The target is the bacterial phosphocarrier protein HPr.

Target sequence: MVETTVTVRHEVGLHARPAAIFVKTAQGFDSSITLTNLTRGSDPVDAKSIIAVFKIAIAKDHEVRIQADGPDEEAALQSLKGLIESNFGE

Starting minibinder sequence: SELAYFENLVELLEIIAENPEDFIPKKMEKEFKDFLKEIKKYAKKAKKEVKNNGGKDFLKDKEDAKKVYELVKRAEEMIAKIDKHMNQ

Folding the sequences together gives this model.
């Protein structure tokens, strides 16, 4: 299991198009992946579920935790962290 | 607020509708498009009434609150089906 924290800088946070991109990316990995909104103090949710990610209400400047556990855990972690750090390619 | 959550759900559905083949089973597309049209119409009505009332909570009207609740539940059920499809 690997984990990291990263700050979401996107103006709309992690919902709408950024959320769709993030979740679709997470679904491409075999590992179990969880996402936690540390700023709001959410429970960890399945990063591969659109409704779960939507419900933890990640806004601009929120700090989140990504956890990945599985055969491709390091690749999953780095890909999702990079997606957030690159502001979803925007 | 409950209205903000409703508006955010509508926005998520609109994003899904931009690329329905990425998210939605083909057999569900008509149901999705029909529902999106219905929920967008009501969201527009709610937004206009909030503006006209000086930002007062639209949901104080018992019938409007009941309708928003109903639409939110239907939207969440539809998104849950989309989630299930995407994770197969």
């Amino acid at each position: 299991m690997v984990e990291t924290t990263v700050t979401v800088r996107h103006e709309v946070g992690l919902h709408a198009r950024p959320a769709a991109i993030f979740v679709k990316t997470a679904q491409g990995f075999d590992s179990s992946i969880t996402l936690t909104n540390l700023t709001r103090g959410s429970d960890p949710v399945d990063a591969k579920s659109i409704i779960a990610v939507f419900k933890i209400a990640i806004a601009k400047d929120h700090e989140v935790r990504i956890q990945a556990d599985g055969p491709d855990e390091e690749a999953a972690l780095q890909s999702l962290k990079g997606l957030i750090e690159s502001n979803f390619g925007e | 607020s409950e209205l903000a959550y409703f508006e955010n759900l509508v926005e998520l559905l609109e994003i899904i509708a931009e690329n329905p083949e990425d998210f939605i089973p083909k057999k569900m597309e008509k149901e999705f498009k029909d529902f999106l049209k219905e929920i967008k119409k009501y969201a527009k009505k709610a937004k206009k009434e909030v503006k006209n009332n000086g930002g007062k909570d639209f949901l104080k009207d018992k019938e409007d609150a009941k309708k928003v609740y109903e639409l939110v539940k239907r939207a969440e059920e539809m998104i849950a089906k989309i989630d299930k499809h995407m994770n197969q």

All structures and binding outcomes described here are computed predictions, not measurements.

## Candidate 1: F23L

When F23L is modeled, the complex with the target is destabilized. The replacement swaps an aromatic ring in a binder loop for a smaller aliphatic side chain. Neither design docks in a reliable orientation, so contacts cannot explain the decline. The starting design remains the current lead.

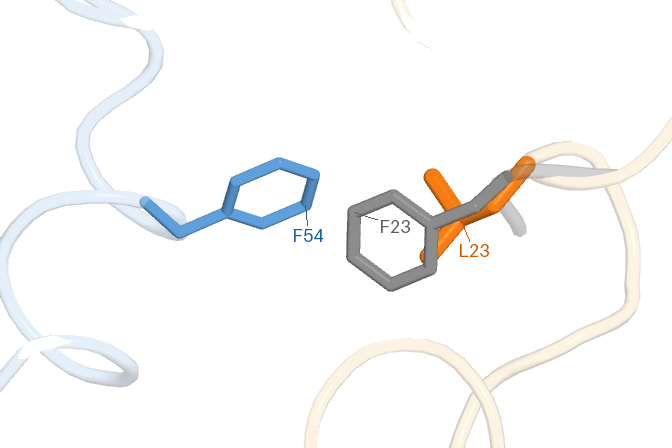
F23L near target F54, with the old binder overlaid on the new pose (old side chain gray, new orange, target residues blue). Dashes in these pictures mark polar contacts in a single prediction; the text follows the consensus of the predictions, so the two can differ.

## Candidate 2: E76D and D83T

When E76D and D83T are introduced, predicted binding declines. Both lie in binder helix 4, where one shortens an acidic side chain and the other removes a charge. The binding mode stays uncertain, and the pair is dropped.

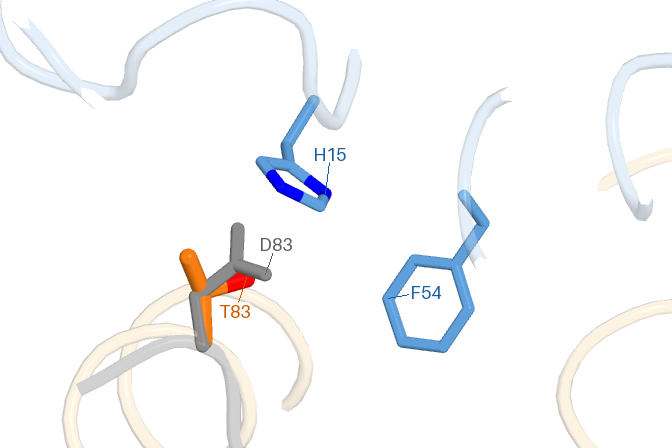
D83T with target H15 and F54, the old binder overlaid on the new pose.

## Candidate 3: L9M

With L9M, computed binding comes out about equal to that of the current lead. Methionine keeps this helix 1 position hydrophobic while adding flexibility, but no defined interface emerges. Leucine is retained.

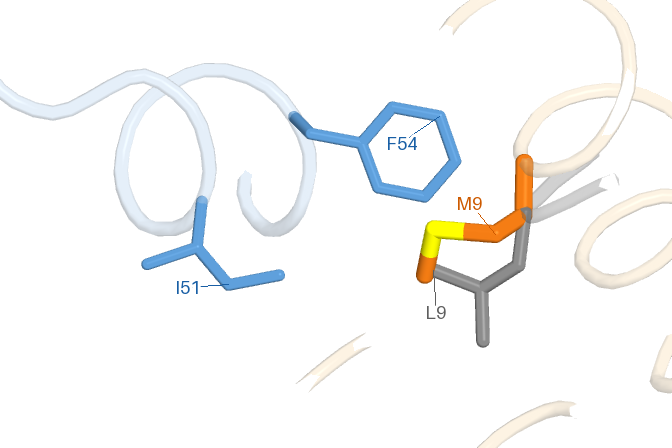
L9M with target I51 and F54.

## Candidate 4: L12A and I15A

If L12A and I15A are made, the binder is expected to bind worse. Both strip hydrophobic bulk from the same face of helix 1. This may remove useful packing surface, although neither model is settled enough to show it. Both are discarded.

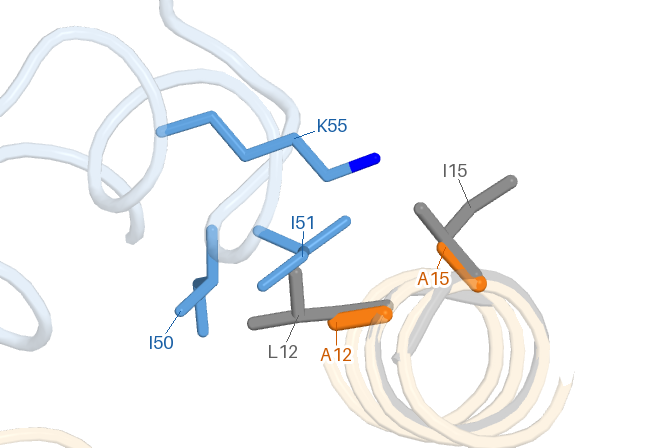
L12A and I15A with target I50, I51 and K55, the old binder overlaid on the new pose.

## Candidate 5: L9E

With L9E in place, the binder underperforms the current lead in the prediction. Since methionine is tolerated here, the negative charge may be the difficulty, but there are no dependable contacts to confirm this. The starting design stands.

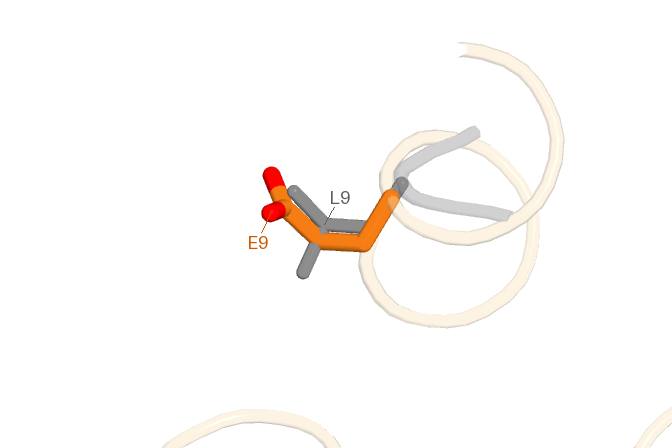
Close-up of L9E, with no target residue near enough to be drawn.

## Candidate 6: F23Y

The F23Y variant is predicted to bind more strongly. A defined binding mode now appears, with binder Y23 resting against target K24 and I50. Tyrosine keeps the ring that leucine lacks and adds a hydroxyl, which plausibly suits a site bordered by both charged and nonpolar residues. This becomes the current lead.

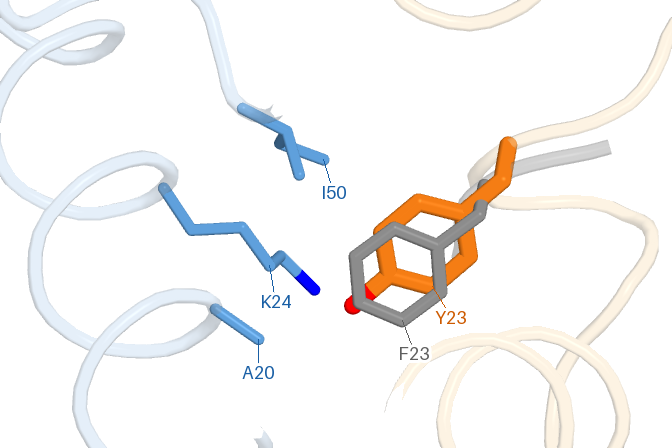
F23Y with target A20, K24 and I50.

## Candidate 7: N87T

Modeling N87T destabilizes the complex. Binder N87, in helix 4, hydrogen bonds to the backbone of target K48, whereas the threonine variant has no reliable placement on the target. The shorter, branched side chain probably cannot reproduce that bond. Asparagine stays.

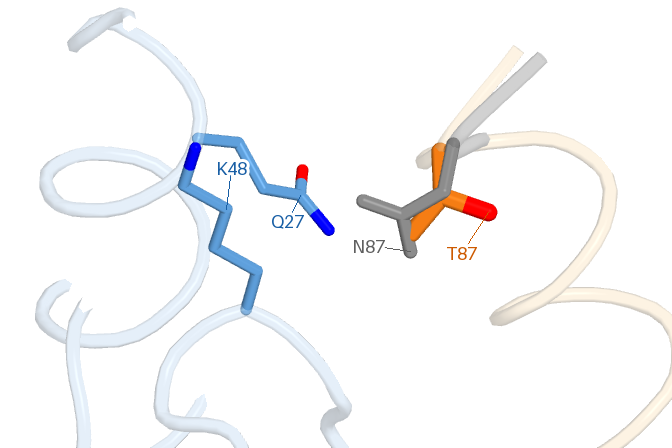
N87T with target Q27 and K48.

## Candidate 8: N19E

Introducing N19E lowers predicted binding. Binder loop residue N19 makes no persistent target contact, and glutamate only grazes target K24, while binder Y23 loses its packing against that lysine. The added charge appears to disturb an existing interaction for little return, and it is not kept.

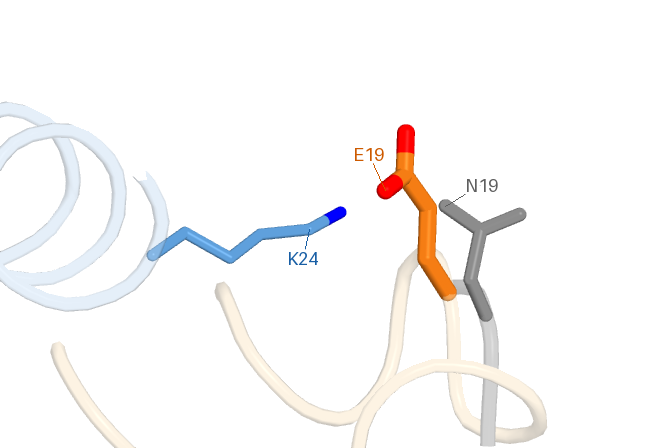
N19E with target K24.

## Candidate 9: I15V and D22E

With I15V and D22E, computed binding comes out stronger. Binder V15 lies against target A16 and R17, as isoleucine does, and E22 preserves the loop's salt bridge to target K24. A smaller hydrophobe or a longer acid may fit better, but the unchanged partners do not reveal which. Both enter the current lead.

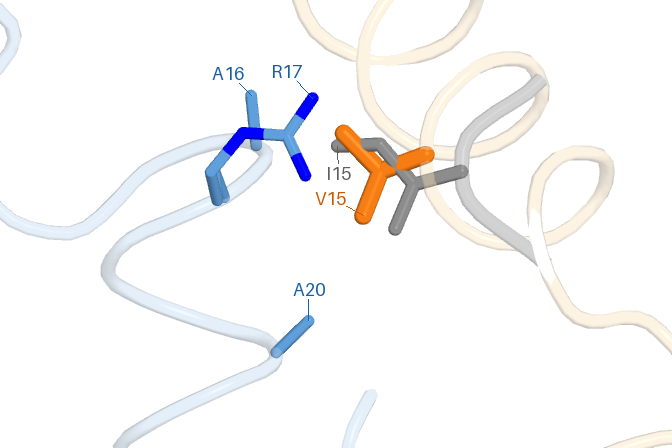
I15V with target A16, R17 and A20.

## Candidate 10: L12H, V15N and Y23I

If L12H, V15N and Y23I are made, the binder is expected to bind far worse. In the current lead, L12 nestles against target A16, I50 and F54, V15 against A16 and R17, and Y23 against K24 and I50. The variant no longer docks convincingly. Polar groups on the hydrophobic face of helix 1 and loss of the loop's ring could each contribute. None is retained.

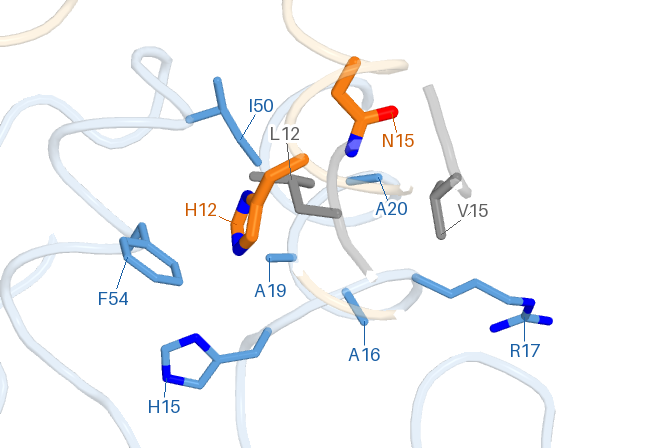
L12H and V15N with target H15, A16, R17, A19, A20, I50 and F54.

## Candidate 11: Y5H and E76D

Carrying Y5H and E76D, the binder falls far short of the current lead in the prediction. Binder Y5 in helix 1 contacts target F54, and E76 lies against target I51, presumably through its methylene groups. Both replacements offer less nonpolar surface, which may be why the binding mode becomes uncertain. Their effects cannot be separated, and both are dropped.

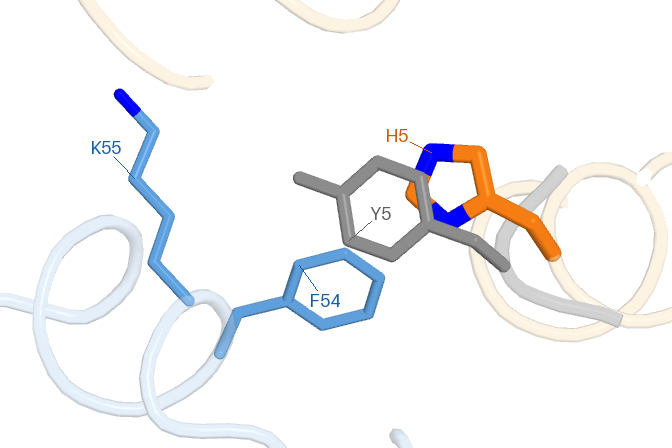
Y5H with target F54 and K55.

## Candidate 12: E22D and A80K

The variant with E22D and A80K is predicted to bind about as strongly as the current lead. Aspartate still forms the salt bridge to target K24. In helix 4, K80 reaches target I51, which alanine does not steadily contact, but the pair brings no net benefit and is not adopted.

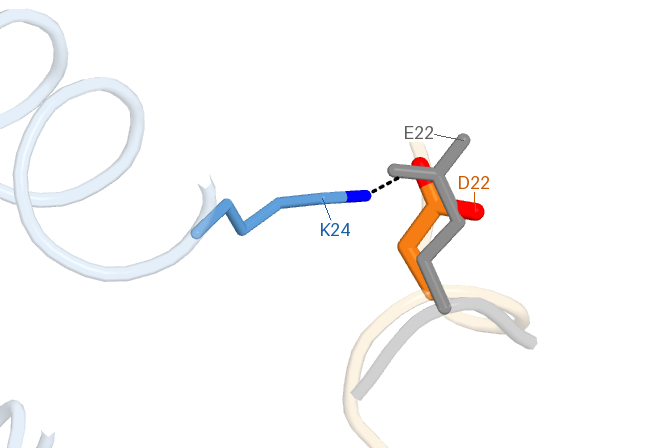
E22D with target K24.

## Candidate 13: I79V

When I79V is modeled, the complex is essentially unaffected. Valine in helix 4 meets target I50 and I51 just as isoleucine does, although binder N8 loses its packing on target H15. The extra carbon of isoleucine seems dispensable, but the current lead is unchanged.

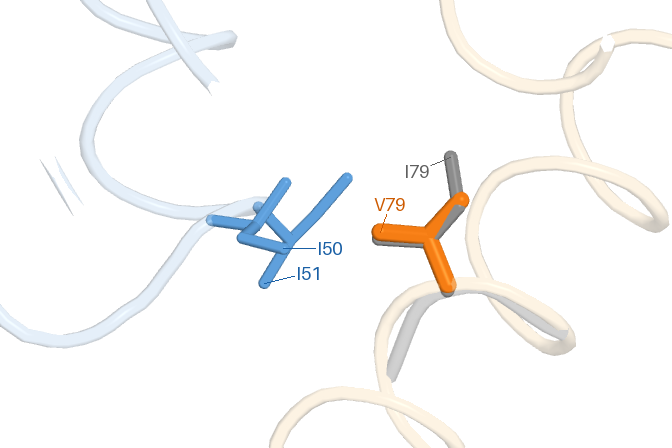
I79V with target I50 and I51.

## Candidate 14: I79L and A80K

When I79L and A80K are introduced, predicted binding improves. Binder L79 keeps contact with target I51 but not I50, and K80 only brushes I51. Binder Y23 and M86 also lose contact with I50, so the contacts do not account for the gain. Leucine's greater helix propensity might help, but its effect is not isolated. Both are carried forward.

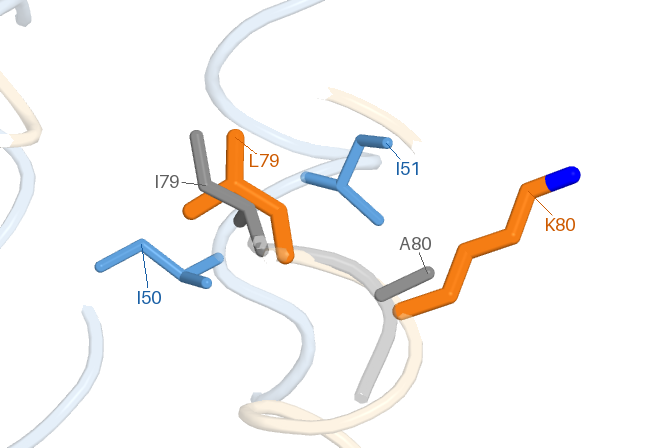
I79L and A80K with target I50 and I51.

## Candidate 15: L9A, I24M and E70S

With L9A, I24M and E70S, computed binding comes out stronger than for the current lead. Binder A9 still touches target F54, while positions 24 (loop) and 70 (helix 4) have no lasting target contact before or after.

Elsewhere, binder L79 gains packing with F54, and K80 and D83 with target I51. Binder N8 moves off F54, and D83 loses a hydrogen bond to the I51 backbone. The smaller alanine may let the target settle closer to helix 4, although no single replacement can be credited. All three join the current lead.

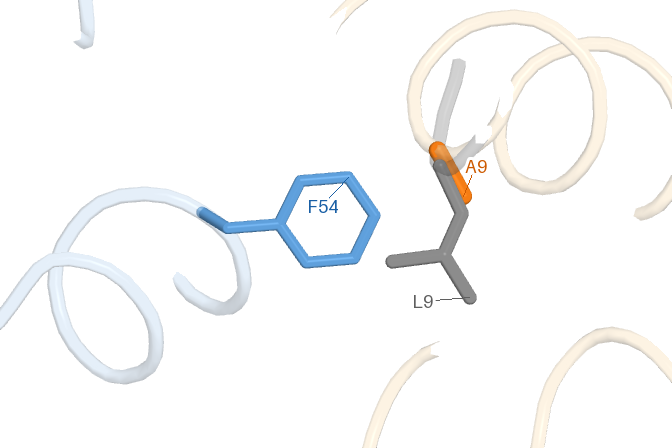
L9A with target F54.

## Candidate 16: N8Y and M86V

If N8Y and M86V are made, the binder is expected to bind far worse. In helix 1, tyrosine keeps the packing of N8 against target H15 but forfeits its hydrogen bond. In helix 4, M86 spans target Q27 and I50, whereas the shorter valine only skims Q27. Binder D83 regains its bond to the I51 backbone, apparently without offsetting these losses. Neither replacement is kept.

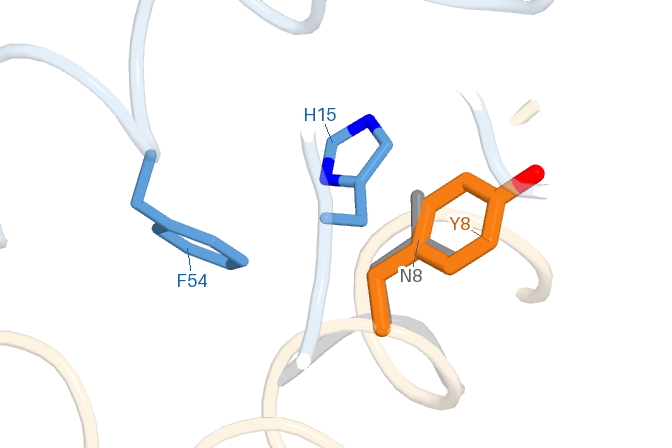
N8Y with target H15 and F54.

## Candidate 17: L12I, E76I and L79F

With L12I, E76I and L79F in place, the binder greatly underperforms the current lead in the prediction, and its orientation becomes unreliable. The original residues together cover target A16, I50, I51 and F54. All three new side chains are hydrophobic, so altered branching, added bulk or the lost charge may be responsible. The set is discarded.

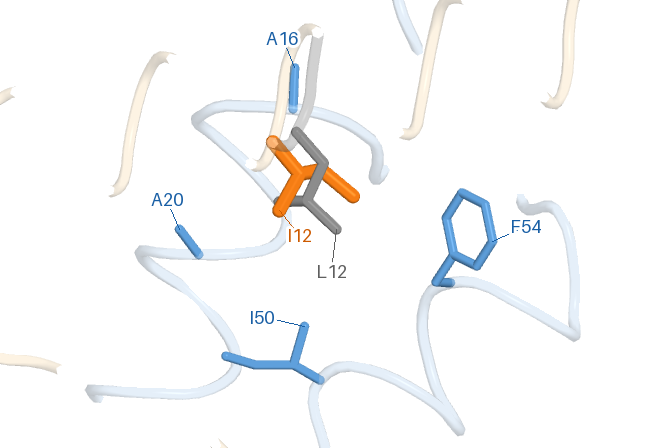
L12I with target A16, A20, I50 and F54.

## The resulting design

Candidate 15 is the best overall, with a confidently modeled interface and far better predicted binding than the starting design. It carries L9A, I15V, D22E, F23Y, I24M, E70S, I79L and A80K.

Final sequence: SELAYFENAVELLEVIAENPEEYMPKKMEKEFKDFLKEIKKYAKKAKKEVKNNGGKDFLKDKEDAKKVYSLVKRAEEMLKKIDKHMNQ

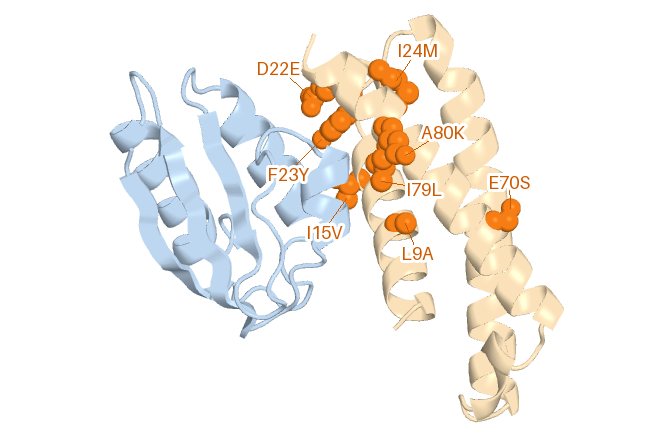
The final complex, with the target pale blue, the binder pale orange and side chains that differ from the start as orange spheres.

## What the predictions favor

The predictions favor a binder that covers the hydrophobic patch of HPr (A16, I50, I51 and F54) with well-fitted side chains. Helix 1 supplies aromatic Y5, small A9 and aliphatic L12 and V15. Helix 4 supplies L79, the long side chains of E76 and K80 against I51, and M86 reaching Q27 and I50.

Around this patch, the models favor complementary polar groups. Binder E18 pairs with target R17, and an acid at position 22 pairs with target K24, against which Y23 also rests. Binder N8 hydrogen bonds to target H15, D83 to S49 and the I50 backbone, and N87 to the K48 backbone.

Individually, the predictions disfavor glutamate at binder position 9 or 19, leucine at 23 and threonine at 87. Combined replacements also argue, less specifically, against polar residues or alanine at 12 and 15, shorter side chains at 5, 76, 83 and 86, and bulky rings at 8 and 79.